Designing a minibinder for a RidA family protein

The target is a RidA family protein with this sequence: MTTQRLTRVPAPVVPGISDSVIDTATGLVYVSGVYVPVPEDFARSTELTFRALEEALVRAGTDLSHLVRVNVYVKHLDEEKLQTYRRVRDSIISAEHMPASTLVGVHSLYNHATIEIDAIAVL

The binder starts as: SELEELREYVKELFGQAAIMLAEYAAEKAKAAKSEEEKEAIKEELAEFLLNLKGGGPDAPPEVIERVKRYVDLALN

A model of the two together, with the target as the first chain:
């Protein structure tokens, strides 16, 4: 008999990862990278990816206002994409709930994604 | 309706963001210049949806069938 320290929220169709993992001792939630591919419209892809992140947080029992940190991966990052990302982020996350952040450019992302976000939140 | 049922199925598995992606793809399909272009948009959407949560061609057959059916109905 054991009391599980980690609670794993499974991905509905993917056997190789969890949607998120909750450390029940700390209340920290570790969210797998989310993305929604709209390769022709970076602003739209960014918006939908934040909605996917929000849904992953809700499935774990939390929400965007409890974000601690995000890591943001942008395919072929440039100044235009950076400004677009910031505008979309600001329309979705209130200034008082803005998480710690790292944003980097990458060569490629899976499934034609142009942006992917992973996160740490707290319950 | 069948479309509403499949929409809820896709939403439950892939989230509301996937439904928004499908609606965006439907607008592209309305602007398509040929049936070949429209079919390519459908195939692309099905691929993106199935890979969205990592299943791809290895997703359970029921999931693949329902996603393809949803794409067909939503984009027609």
């Amino acid at each position: 008999m054991t009391t599980q320290r980690l609670t794993r929220v499974p991905a509905p169709v993917v056997p190789g990862i969890s949607d998120s993992v909750i450390d029940t001792a700390t209340g920290l939630v570790y969210v797998s990278g989310v993305y929604v591919p709209v390769p022709e419209d970076f602003a739209r892809s960014t918006e939908l990816t934040f909605r996917a992140l929000e849904e992953a947080l809700v499935r774990a029992g939390t929400d965007l206002s409890h974000l601690v940190r995000v890591n943001v991966y942008v395919k072929h990052l440039d100044e235009e994409k950076l400004q677009t990302y910031r505008r979309v982020r600001d329309s979705i996350i209130s200034a008082e709930h803005m998480p710690a952040s790292t944003l980097v450019g990458v060569h490629s992302l899976y499934n034609h994604a142009t942006i992917e976000i992973d996160a740490i939140a707290v319950l | 309706s069948e479309l509403e049922e499949l929409r809820e199925y896709v939403k439950e598995l892939f989230g509301q963001a996937a439904i928004m992606l499908a609606e965006y793809a439907a607008e592209k399909a309305k602007a398509a210049k040929s049936e070949e272009e429209k079919e390519a948009i459908k195939e692309e959407l099905a691929e993106f949806l199935l890979n969205l949560k990592g299943g791809g061609p290895d997703a359970p057959p029921e999931v693949i069938e329902r996603v393809k059916r949803y794409v067909d109905l939503a984009l027609n």

Every structure and binding outcome here comes from prediction, and none has been measured.

What does L13F/K28E do to the starting design, our first reference? The binder's L13 grazes target P12, and its K28 forms a salt bridge with target E40. The variant ranks far worse, with no reliable pose to inspect. Putting one acid opposite another plausibly hurts, but the larger side chain at 13 may also contribute.

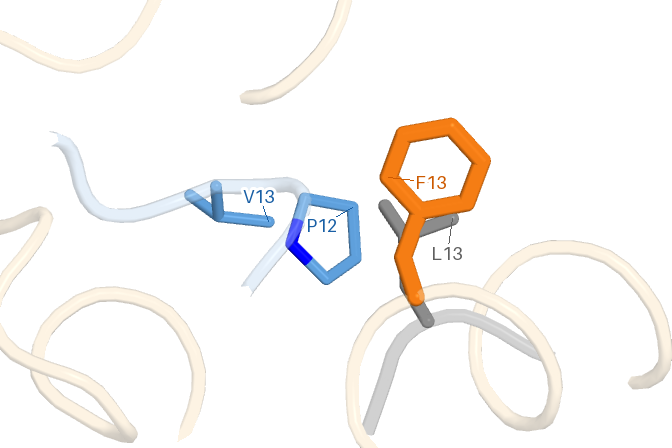
L13F near target P12 and V13, with the old side chain gray, the new one orange and target residues blue. In every panel, a dashed line is a polar contact in that particular model; the text counts only contacts that most of the models share.

Can threonine stand in for the binder's L21, which rests against target V36 from the second helix? L21T ranks worse, and its placement is uncertain. A shorter, partly polar side chain probably covers this hydrophobic spot less well.

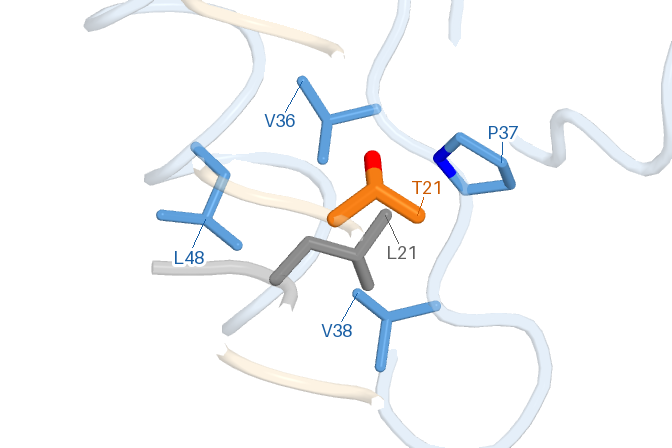
L21T with target V36, P37, V38 and L48.

What about F14A/L21D, when the binder's F14 lies against target V13 and its L21 against V36? Predicted affinity is much lower, and no dependable pose emerges. Losing an aromatic ring and bringing a charge to a nonpolar surface could each be costly.

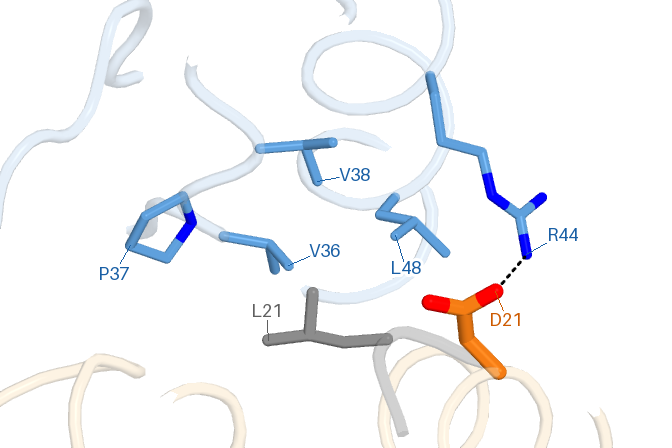
L21D with target V36, P37, V38, R44 and L48.

How does L52M fare in the binder's third helix, where leucine contacts target Y35? The modelled interaction gets stronger, and this variant becomes the reference. Methionine keeps Y35 and also reaches target V36 and P37, suggesting that a longer, flexible nonpolar chain follows this loop more closely.

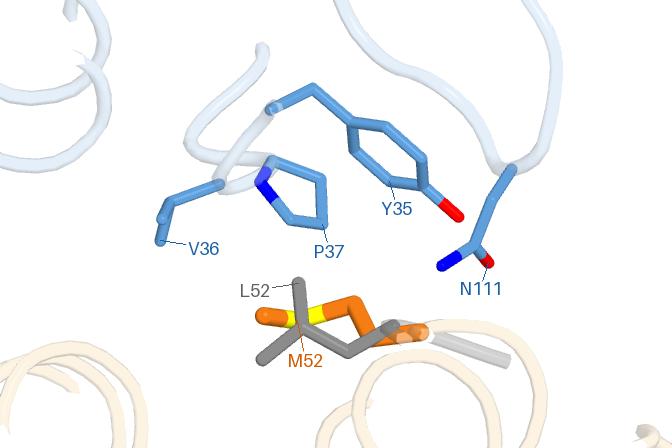
L52M with target Y35, V36, P37 and N111.

What happens with Y24D, given that the binder's tyrosine lies against target V38, E40 and R44 and hydrogen-bonds to E40? The ranking is about the same, and the edit is set aside. Aspartate forms a salt bridge with R44, which seems to offset the ring's lost contacts.

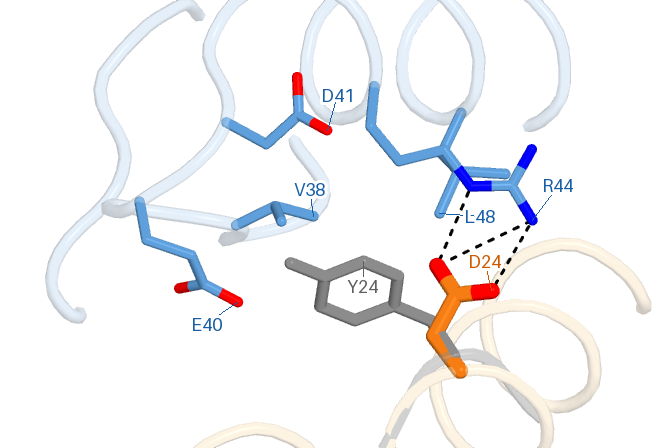
Y24D with target V38, E40, D41, R44 and L48.

Does L21I/G55A change the fit? The binder's L21 meets target V36, while G55, in a loop, only brushes target V14. The pair is predicted to destabilize the complex greatly. Isoleucine reaches V36 and P37 and alanine still skims V14, but the backbone hydrogen bonds from binder Q16 and A17 to target E55 disappear. Either the new branching or a stiffer loop could be shifting the binder.

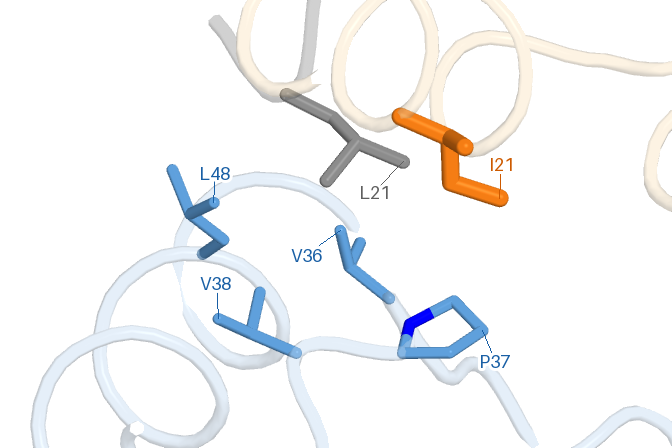
L21I with target V36, P37, V38 and L48.

What does M20D do where the binder's methionine lies across L48 and R51 on a target helix? Predicted affinity is essentially unchanged, so methionine stays. Aspartate still contacts L48 and makes a salt bridge with R51, apparently an even trade of packing for charge pairing.

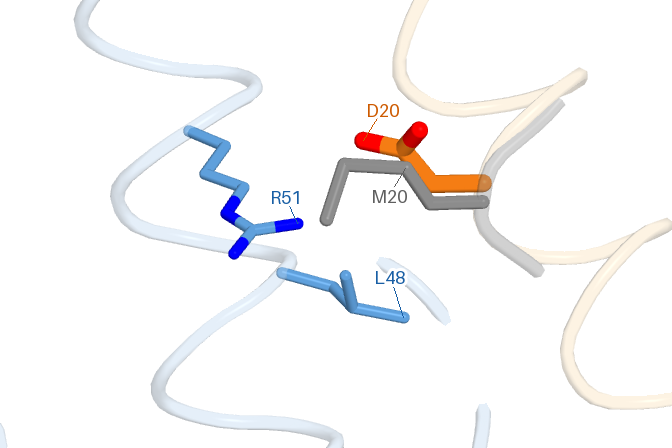
M20D with target L48 and R51.

Can glutamine take over, through M52Q, the binder's contacts with target Y35, V36 and P37? This variant ranks far worse. Glutamine only grazes target Y35, P37 and N111, and binder N51 loses its hydrogen bond to target Y110. Since the two side chains are similar in length, the polar amide is the likely problem.

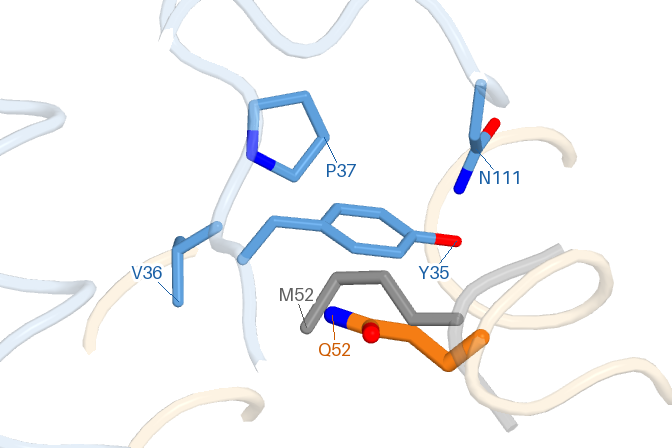
M52Q with target Y35, V36, P37 and N111.

And A17V/M52S? The binder's A17 sits against target R51 and A52 with a backbone hydrogen bond to E55, while its M52 spans target Y35 to P37. The modelled interaction gets weaker. Valine swaps R51 for target L48, serine keeps only Y35, and binder F48 moves from target P39, N111 and H112 toward Y35 and V36. Lost nonpolar bulk at 52 could explain this, though valine's part is not isolated.

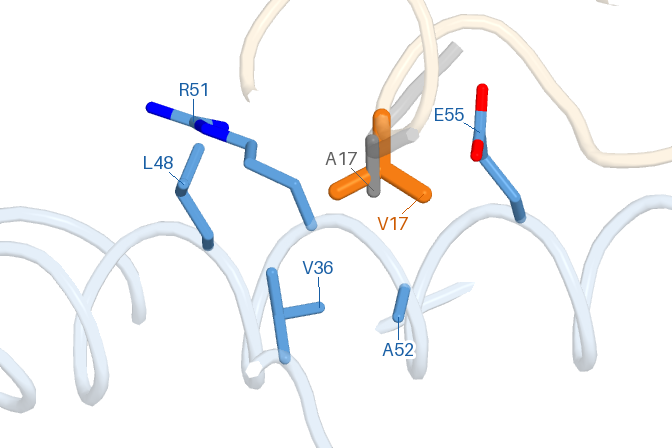
A17V with target V36, L48, R51, A52 and E55.

What follows from A18Y/Y24D? The binder's A18 has no consistent contact, and its Y24 touches target V38, E40 and R44. The variant ranks better and becomes the reference. Y18 lies against target V36 and P37 and hydrogen-bonds to the backbone of Y35, while D24 pairs with R44. Nearby, binder E47 gains a hydrogen bond to target H112, binder N51 trades its bonds to target Y35 and Y110 for a backbone bond to Y110, and binder M52 lets go of P37. Because Y24D alone was neutral, the new tyrosine probably supplies the gain, its ring covering nonpolar surface as its hydroxyl finds a partner.

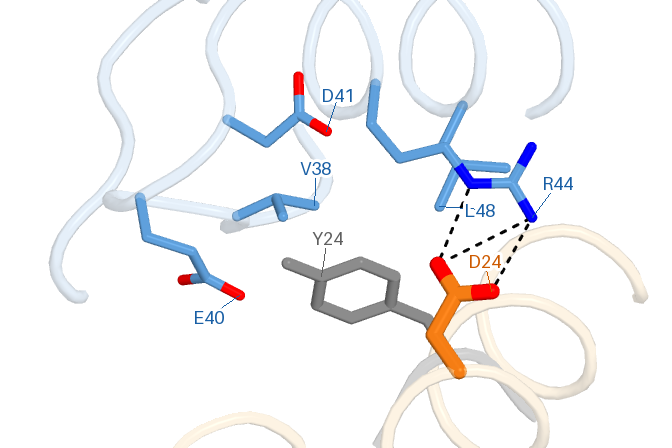
Y24D with target V38, E40, D41, R44 and L48.

How does M20Q/M52L compare, with the binder's M20 on target L48 and R51 and its M52 now on Y35? Predicted affinity is much lower. Glutamine keeps only L48 and leucine keeps Y35, while binder Y18 loses target P37 and binder N51 loses its backbone bond to Y110. The result agrees with the earlier preference for methionine at 52, but glutamine's failure to engage R51 may matter too.

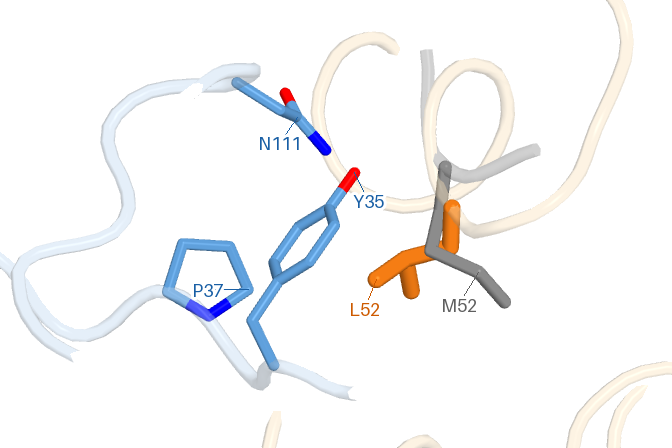
M52L with target Y35, P37 and N111.

What does D24S do where the binder's aspartate pairs with target R44? It is predicted to destabilize the complex sharply. Serine hardly reaches the arginine. It offers neither aspartate's charge nor tyrosine's broad surface, and this position appears to need one or the other.

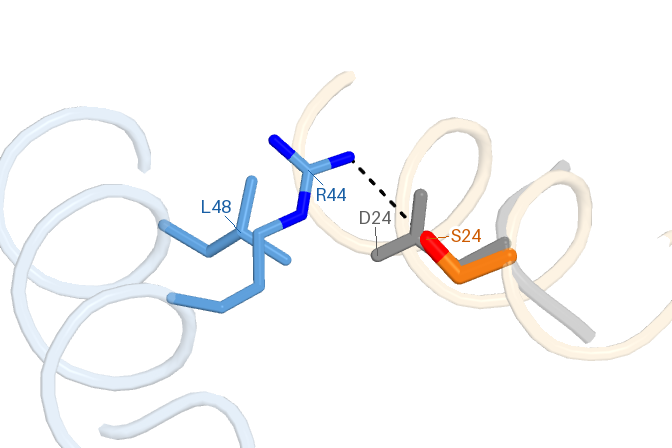
D24S with target R44 and L48.

What comes of L21A/E47D, which shortens the binder's leucine on target V36 and its glutamate bonded to target H112? The variant ranks far worse. Alanine makes only glancing contact with target V36 and L48, and aspartate gives up H112 and just brushes N111. Binder L13, Y18 and N51 also lose contacts. Both replacements may simply be too short.

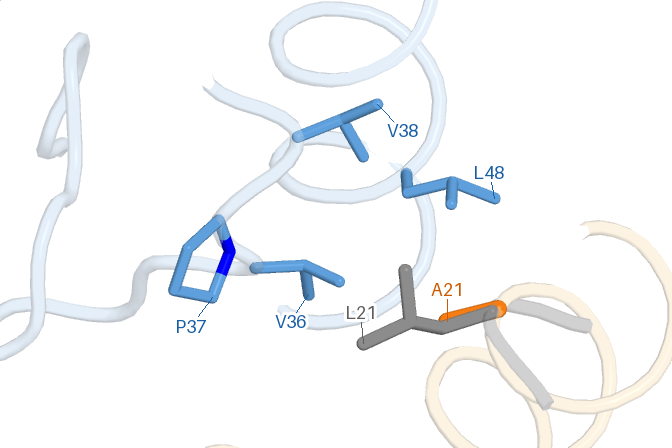
L21A with target V36, P37, V38 and L48.

What about Y18A/F48N? The binder's Y18 engages target Y35, V36 and P37, and its F48 rests on P37, P39 and H112 with a backbone hydrogen bond to N111. The modelled interaction gets much weaker. Alanine holds no lasting contact and asparagine retains only P37. Aromatic rings generally sit well against proline, and removing both probably uncovers much of this loop, although their separate costs are unknown.

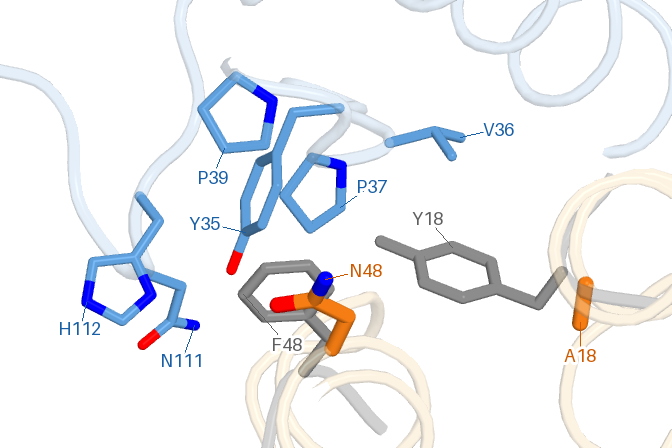
F48N and Y18A with target Y35, V36, P37, P39, N111 and H112.

How does F48W fare at that same binder position, among target P37, P39, N111 and H112? It ranks far worse. Tryptophan keeps all of phenylalanine's contacts, and binder M52 regains target V36 and P37, yet binder Y18 loses its hold on Y35, V36 and P37. The larger ring seems to alter the fit at the tyrosine's expense.

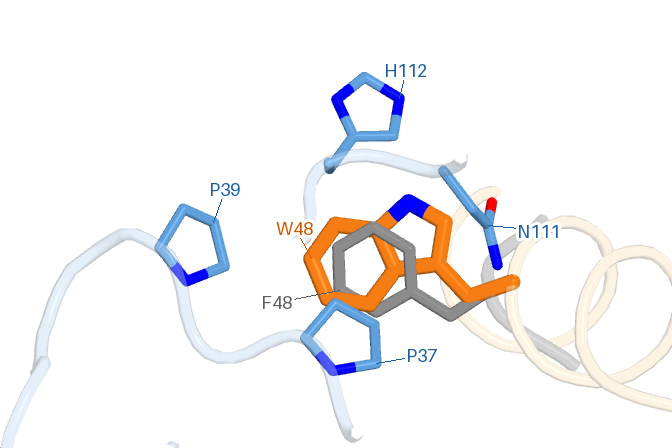
F48W with target P37, P39, N111 and H112.

What does A17E/D24I bring, when the binder's A17 meets target R51, A52 and E55 and its D24 pairs with R44? Predicted affinity is far lower. Glutamate forms a salt bridge with target R59, and isoleucine contacts target V38 and L48. However, the R44 pairing and the backbone bonds to E55 are gone, and binder Y18 loses Y35 and P37. The new contacts apparently cannot repay these losses, whichever edit is mainly responsible.

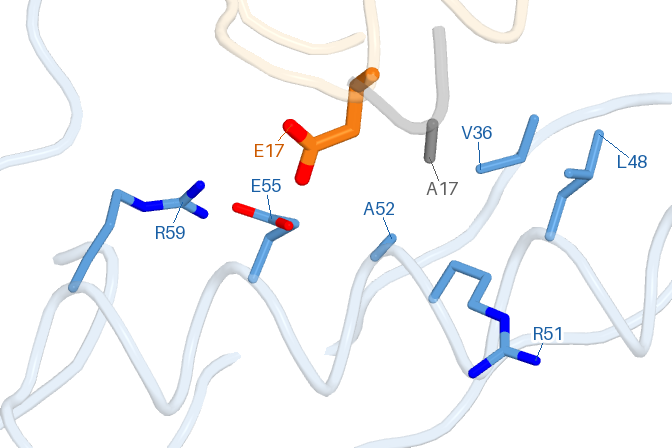
A17E with target V36, L48, R51, A52, E55 and R59.

How about A17V/G54L? The binder's A17 again starts against target R51, A52 and E55, and G54, in a loop, lightly touches target V13 and V14. This variant ranks worse. Valine contacts target V36, L48 and A52 and keeps the E55 bond, and leucine settles on V13, but binder Y18 loses all three of its partners. Extra bulk beside the tyrosine may displace it, though replacing the flexible glycine could also move the binder.

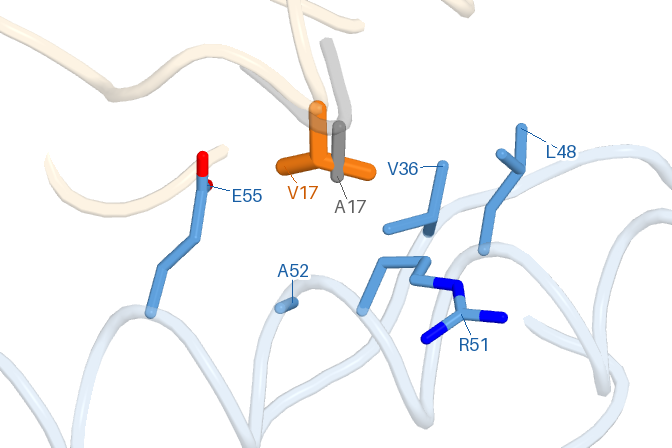
A17V with target V36, L48, R51, A52 and E55.

What happens with K53Y, where the binder's lysine lies against target V14 and forms a salt bridge with target D19? The edit is predicted to stabilize the complex, and the variant becomes the reference. Tyrosine rests on target V13, as binder M52 now does too. Covering this nonpolar loop with a ring is plausibly worth more than the salt bridge.

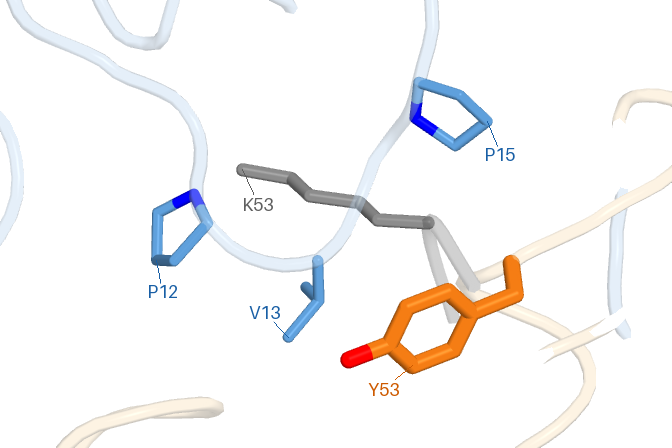
K53Y with target P12, V13 and P15, the old binder overlaid on the new pose.

The best design carries A18Y/Y24D/L52M/K53Y, ranks far better than the start and has a confidently predicted interface. Its sequence is: SELEELREYVKELFGQAYIMLAEDAAEKAKAAKSEEEKEAIKEELAEFLLNMYGGGPDAPPEVIERVKRYVDLALN

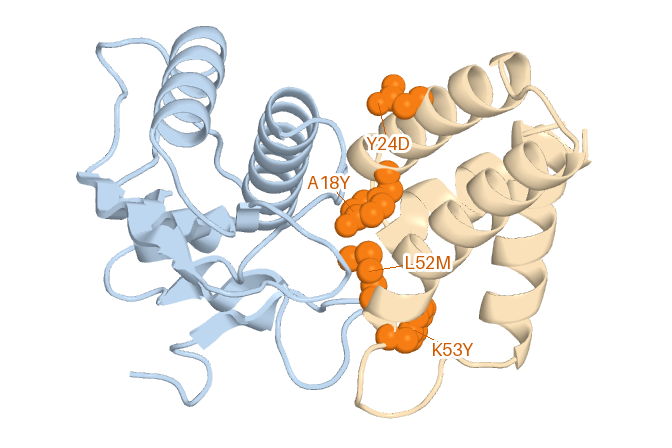
The whole final complex, with the target pale blue, the binder pale orange and side chains that differ from the start as orange spheres.

The predictions favor a binder that covers the target's nonpolar loops with closely fitted side chains. Along target Y35 to P39, that means tyrosine at binder position 18, leucine at 21 and phenylalanine at 48. Methionine is the preferred residue at 52, and in the final pose it joins binder L13, F14 and Y53 around target V13.

Polar contacts complete the modelled interface. Binder D24 and K28 pair with target R44 and E40, binder E47 and N51 hydrogen-bond to the target's Y110 to H112 loop, and binder Q16 and a small A17 make backbone bonds to target E55. Beside the target's arginines, packing and charge can substitute for each other: methionine or aspartate at binder position 20, and tyrosine or aspartate at 24, rank alike.

The predictions argue against polar replacements at binder positions 21 and 52, serine at 24 and tryptophan at 48. Larger residues at 17, an acid at 28 and replacements for glycines 54 and 55 also warrant caution, though these appear only in paired edits. Above all, added contacts repeatedly fail to improve the ranking when binder Y18 loses its grip on the target.